User: The target is a DUF86 domain-containing protein from Methanocorpusculum: MKSEYIYLDHMLQRCEKIRKITSSVKKEAFFLDEDKLDLVVHSLEIIGEATTHISKEFKKEHDEIPWQEIKDFRNVMFHQYFRIDPEVVWTVANTDIEDLYVFLIRILNKDEI

The starting design is a 74-residue minibinder: SEEERRRRNAELLRALLEIAREIAEERRRSGGARAARREHFSSFLIGAISLILAASGRPHTDEEIRAELERALQ

In silico complex, binder last:
Amino acid sequence: MKSEYIYLDHMLQRCEKIRKITSSVKKEAFFLDEDKLDLVVHSLEIIGEATTHISKEFKKEHDEIPWQEIKDFRNVMFHQYFRIDPEVVWTVANTDIEDLYVFLIRILNKDEI
Amino acid sequence: SEEERRRRNAELLRALLEIAREIAEERRRSGGARAARREHFSSFLIGAISLILAASGRPHTDEEIRAELERALQ
Repeated sequence: MKSEYIYLDHMLQRCEKIRKITSSVKKEAFFLDEDKLDLVVHSLEIIGEATTHISKEFKKEHDEIPWQEIKDFRNVMFHQYFRIDPEVVWTVANTDIEDLYVFLIRILNKDEI
Repeated sequence: SEEERRRRNAELLRALLEIAREIAEERRRSGGARAARREHFSSFLIGAISLILAASGRPHTDEEIRAELERALQ
């Protein structure tokens, strides 16, 4: 249980970083900013990798998080040869990442660790 | 190689569509969205499909992909 919380905390930290980046810029400016795009993609890859360290039992208990979709999204991004479509990245960052952030906060605060 | 990439993308797309089918089945089994834990196609799922389609030369918007999934998996 304690080892999984390390990965959940990593996921939360990356959600916070993504939120800070996307709140600092408008969508159109984000599309033109290679550095911010790279930072968000990197953070999403870290989040996706972290899900591989979470047990099946924990994932079943917390099935409000789309664990498999997060991992699969990372795998698709990892295998792209060309620049990742920034609109896809922006959409994920501004929708499901917000939900993930809320869920992770609840999980980490609910357990007194 | 390009051929290896195409095969991997096809495998990933197939796996993503299987997830979408499971979500649609849960909706039907639950008699509505209220009881289903997976009520929506996540932006992770839609985004992954979108990236694969764009890499295959067939770009689609998120809205187009969602509409196709909703229609095909009713």

Where do they meet?

Model: The site is mostly helical. Binder helix 2 covers the target's hydrophobic I70, F73, V76, V88 and V92, while binder helix 1 runs along target Q68, E69, D72, V76 and H79. All structures and outcomes here are computed, not measured.

User: Taking the starting design as the running best, what does L16A do?

Model: Predicted binding is reduced. Binder L16, in helix 1, rests against target D72, and alanine appears too short to keep that contact.

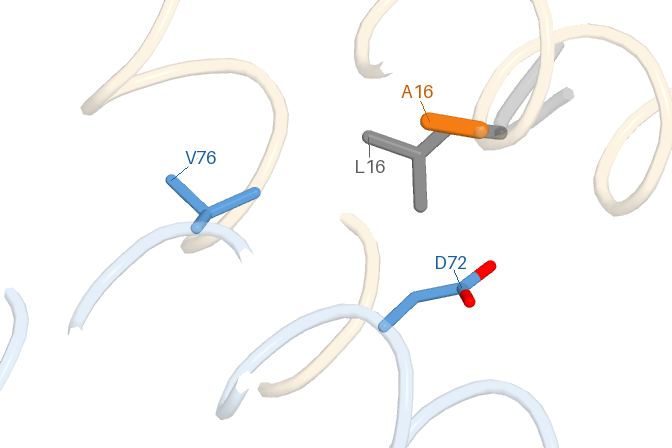
L16A near target D72 and V76, with the old side chain gray, the new one orange and target residues blue. Each close-up shows one of several predicted models, with close polar atoms joined by dashes; only those that persist from model to model count as bonds in the text.

User: What about L12Q/R37A/F44H/L51I?

Model: Predicted binding is greatly reduced, and the variant cannot be placed reliably. Binder F44 ordinarily sits among target P66, I70, F73, V92 and I97, with binder L12 and L51 on target V76. Adding polarity there may be costly, though binder R37 also gives up its salt bridge to target D63.

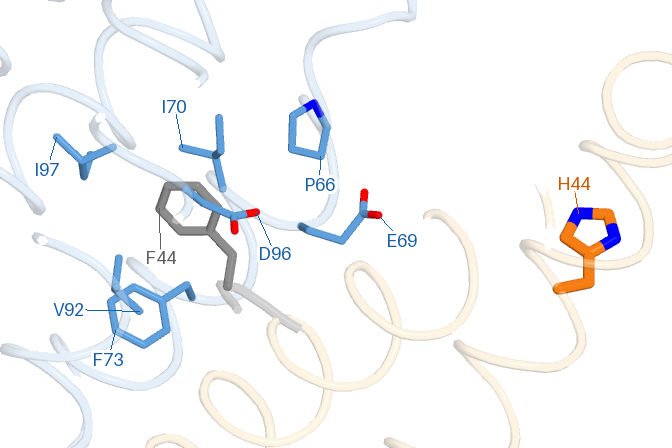
F44H overlaid on the earlier pose, among target P66, I70, F73, V92 and I97.

User: And I23N/S42Q/G47Y/S50W?

Model: This variant has reduced predicted binding. Binder Y47 reaches target F73, V88 and V92, but the pose shifts and helix 1 loses contacts with target Q68, D72 and H79. Added bulk on helix 2 may push the binder out of position.

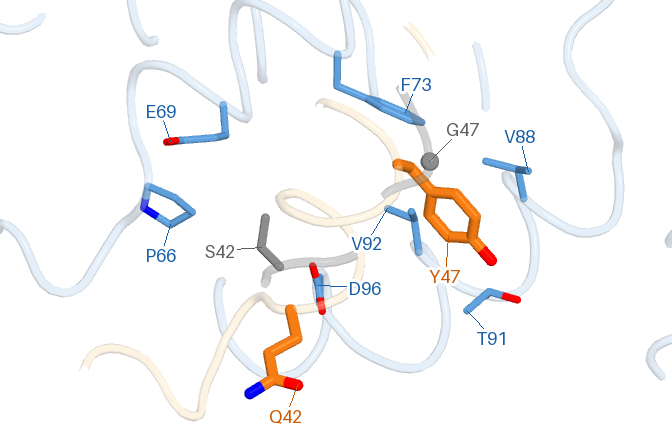
G47Y and S42Q with target E69, F73, V88, V92 and D96.

User: How does R37H/S43R/L45H/A48F fare?

Model: Predicted binding is sharply reduced, with no dependable pose. In the running best, binder S43 hydrogen-bonds to target T95 and D96, and binder A48 fits against target F73 and V76. Large side chains probably crowd these spots, although neither replacement is isolated.

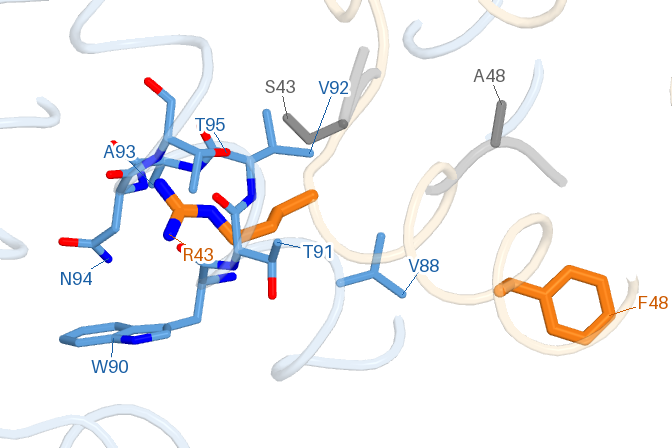
S43R and A48F overlaid on the earlier pose, with target V88, T91, V92 and T95.

User: What happens with R8K/L16E/R37I/L51Q?

Model: It brings a large reduction in predicted binding and leaves the placement uncertain. Plausibly, binder E16 repels target D72, while polar Q51 on the binder is a poor substitute for leucine against target F73, V76, I84 and V88.

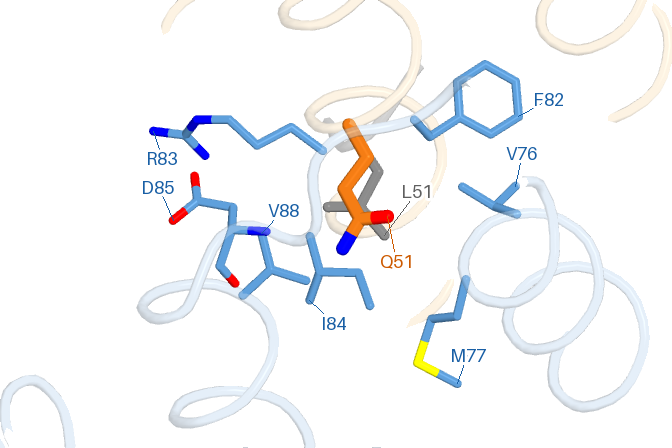
L51Q beside target V76, M77, I84 and V88.

User: And R38L alone?

Model: Predicted binding is essentially unchanged, so the starting design remains the running best. The binder's loop loses its salt bridge from R38 to target E69, suggesting that this pairing contributes little.

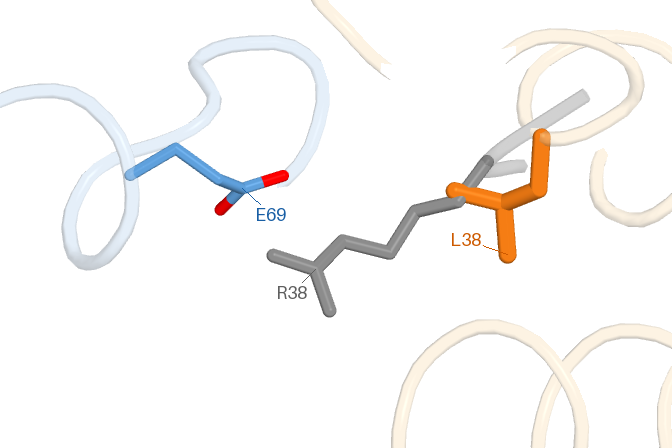
R38L with target E69.

User: What does L12M do?

Model: Predicted binding is improved, and M12 is carried forward. Methionine keeps leucine's contact with target V76 and also reaches target H79, probably because it is longer and more flexible. Binder L51 additionally meets target D85.

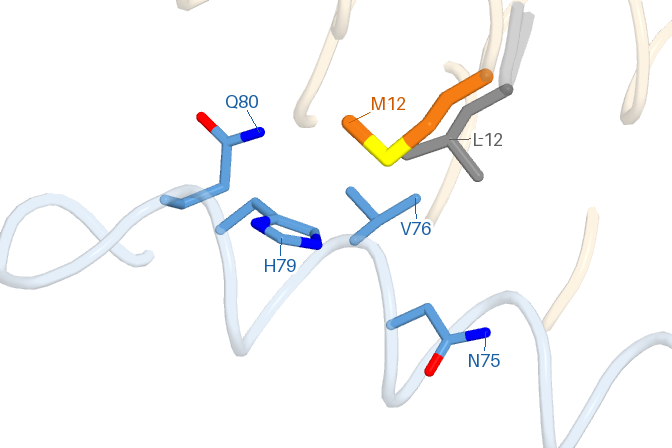
L12M near target N75, V76, H79 and Q80.

User: What about R8F/N9I/I19T/L51M?

Model: Together they improve predicted binding and become part of the running best. Where arginine meets only target H79, binder F8 also reaches target Y81 and F82, and binder I9 and M12 settle against that same F82. Binder T19 hydrogen-bonds to target D72, and binder M51 adds target M77. Covering the target's aromatic loop with nonpolar side chains is a likely benefit, but the credit cannot be divided. The gain comes despite binder R37 losing its salt bridge to target D63.

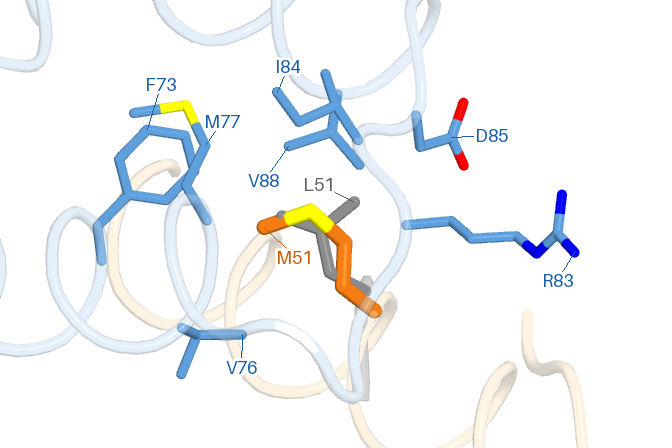
L51M among target F73, V76, M77, D85 and V88.

User: How about L16F/I23L/R38K/F44W?

Model: Predicted binding is reduced. Binder W44 keeps most of phenylalanine's neighbors and hydrogen-bonds to target D96. However, binder M12 leaves target V76, and binder T19 loses target Q68 and D72. The larger rings at binder positions 16 and 44 may unseat helix 1.

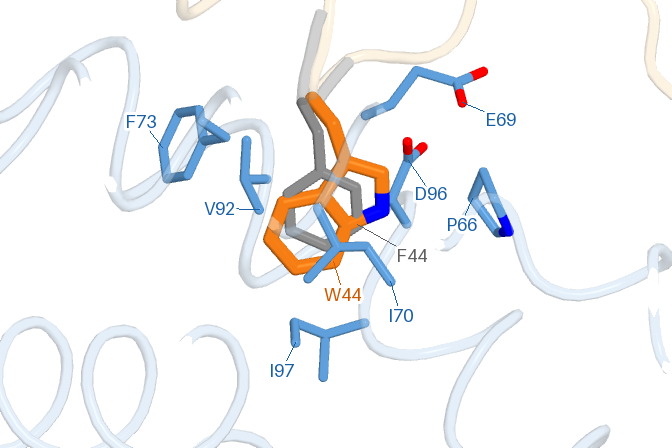
F44W among target I70, F73, V92, D96 and I97.

User: And I52V/S56M?

Model: This pair improves predicted binding, and both replacements are kept. Binder V52 touches target V76 and F82 just as isoleucine does, and binder position 56 has no stable partner either way. Binder I9 gains target Y81, but the contacts do not clearly explain the result.

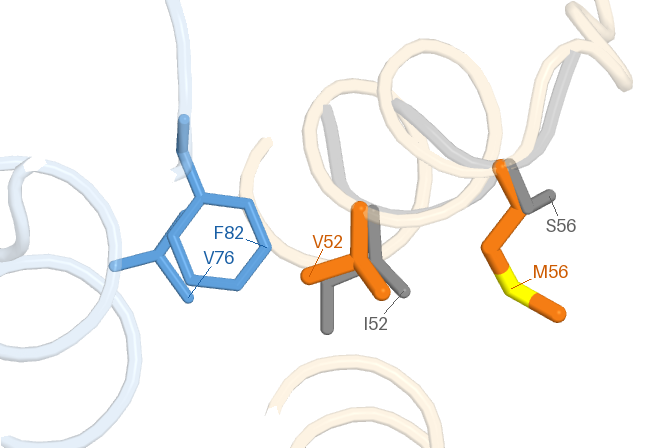
I52V and S56M with target V76 and F82.

User: What does A48P do?

Model: Predicted binding is greatly reduced, and no reliable pose emerges. Proline lacks the backbone hydrogen that a helix needs for bonding, so it probably distorts binder helix 2 just where alanine meets target F73 and V76.

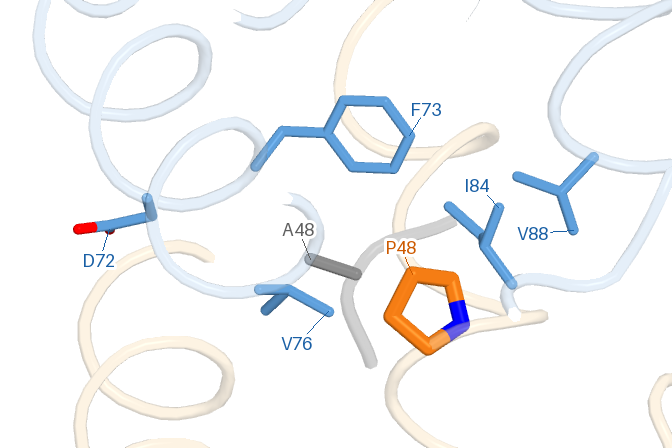
A48P near target D72, F73 and V76.

User: And A35R?

Model: It leaves predicted binding about the same and is not kept. Neither side chain at this binder loop position engages the target consistently.

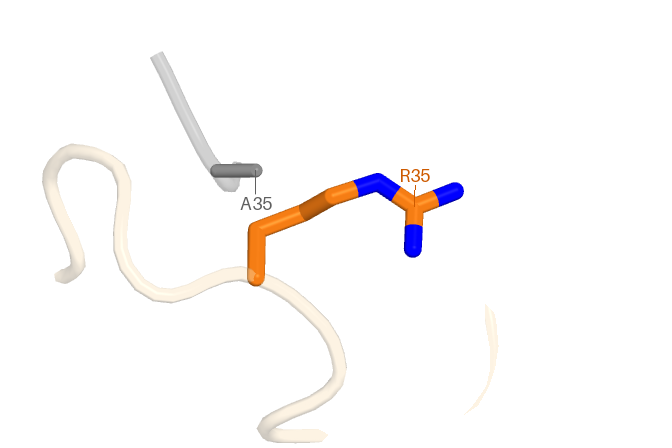
A35R, with no target residue near enough to draw.

User: What comes of F8M/A36M/L45E/A55V?

Model: Predicted binding is strongly reduced. Binder E45 still touches target E69 but puts a negative charge beside target D72, which loses its hydrogen bond to binder T19. Binder M8 keeps target Y81 while losing target H79 and F82. Both repulsion and poorer aromatic coverage may contribute.

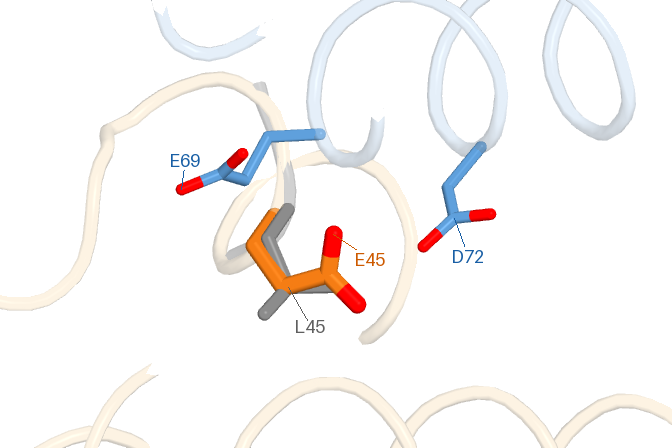
L45E beside target E69 and D72.

User: What about S50R?

Model: Predicted binding is effectively unchanged, so the running best keeps serine. Binder R50 forms a salt bridge with target D85 and leans on target V88, both of which serine only grazes. The cost of ordering and desolvating arginine may cancel the gain.

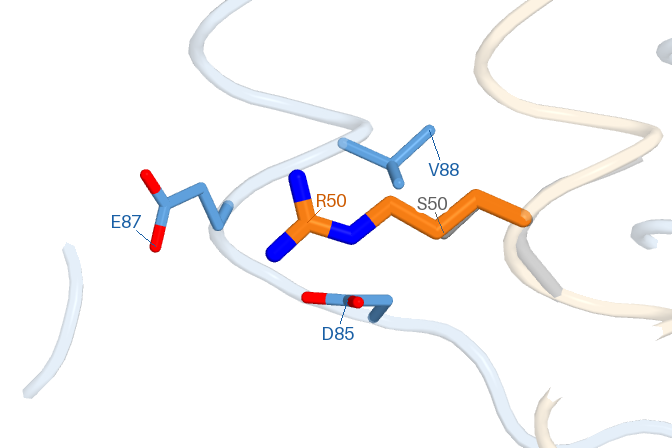
S50R with target D85, E87 and V88.

User: And L16V/R37W/S42E/S43G?

Model: The variant shows greatly reduced predicted binding and no trustworthy placement. It removes the hydroxyls of binder S42, which hydrogen-bonds to target E69, and binder S43, which bonds to target T95 and D96. Those losses, plus a new glutamate near target E69, are plausible causes.

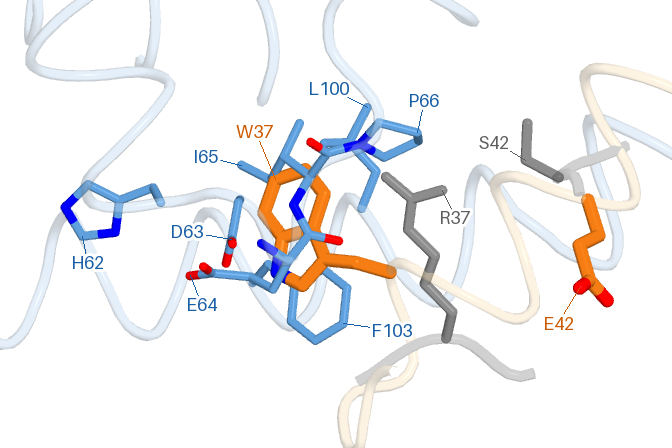
R37W and S42E overlaid on the earlier pose, near target D63, E64, I65 and P66.

User: How does E4S/A48R do?

Model: Predicted binding is severely reduced, with the pose unresolved. Binder E4 only brushes target Y81, so the likelier cause is a long, charged arginine in alanine's tight space against target F73 and V76.

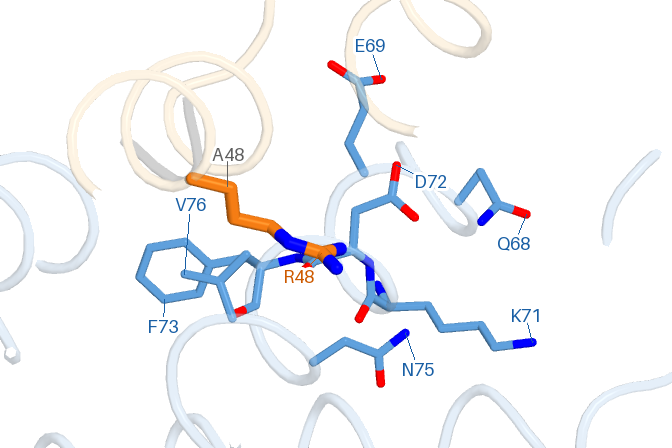
A48R overlaid on the earlier pose, near target D72, F73 and V76.

User: What about I9L/F44R?

Model: Predicted binding is greatly reduced, and the binder finds no convincing position. I9L is a conservative replacement beside target Y81 and F82. F44R would bury a charge among target I70, F73, V92 and I97, making it the stronger suspect.

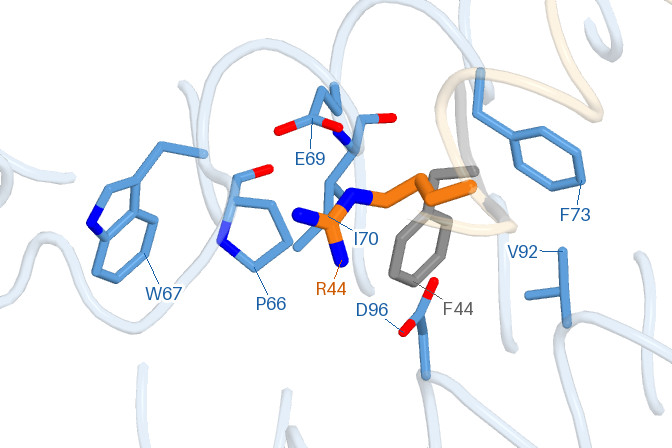
F44R overlaid on the earlier pose, among target P66, I70, F73 and V92.

User: And R34H/R38H/S43D/F44V?

Model: These reduce predicted binding by a large margin, without a reliable pose. Binder V44 probably underfills phenylalanine's pocket, binder D43 may repel target D96, and the salt bridge from binder R34 to target D63 is likely lost.

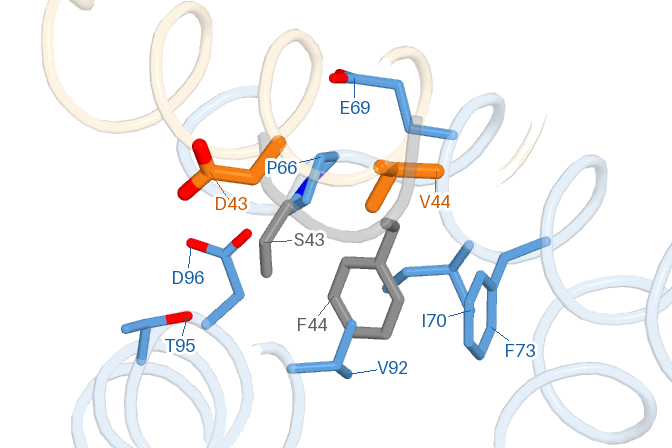
F44V and S43D overlaid on the earlier pose, with target I70, F73, V92, T95 and D96.

User: Which design is best overall?

Model: The one carrying R8F/N9I/L12M/I19T/L51M/I52V/S56M, whose predicted binding is greatly improved over the start: SEEERRRFIAEMLRALLETAREIAEERRRSGGARAARREHFSSFLIGAISMVLAAMGRPHTDEEIRAELERALQ

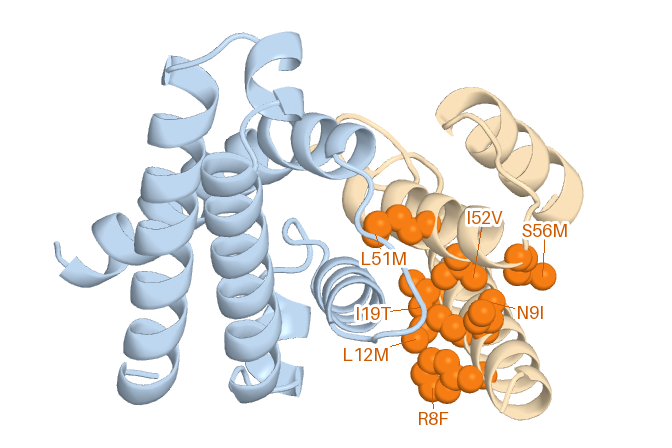
The final complex, with the target pale blue, the binder pale orange and side chains that differ from the start as orange spheres.

User: What does this target want from a binder?

Model: The predictions favor a closely fitted helix 2, with binder F44 in the pocket around target I70, F73 and V92, a small A48, and nonpolar M51 and V52 over target V76. Binder S42 and S43 supply hydrogen bonds to target E69, T95 and D96.

On binder helix 1, they favor aromatic F8 and nonpolar I9 against target Y81 and F82, flexible M12 over target V76, and L16 and T19 beside target D72. Several of these preferences are inferred from grouped replacements.

They disfavor proline or bulk at binder position 48, departures from phenylalanine at binder position 44, and acidic side chains near target E69, D72 or D96. Adding or removing a peripheral salt bridge makes little predicted difference.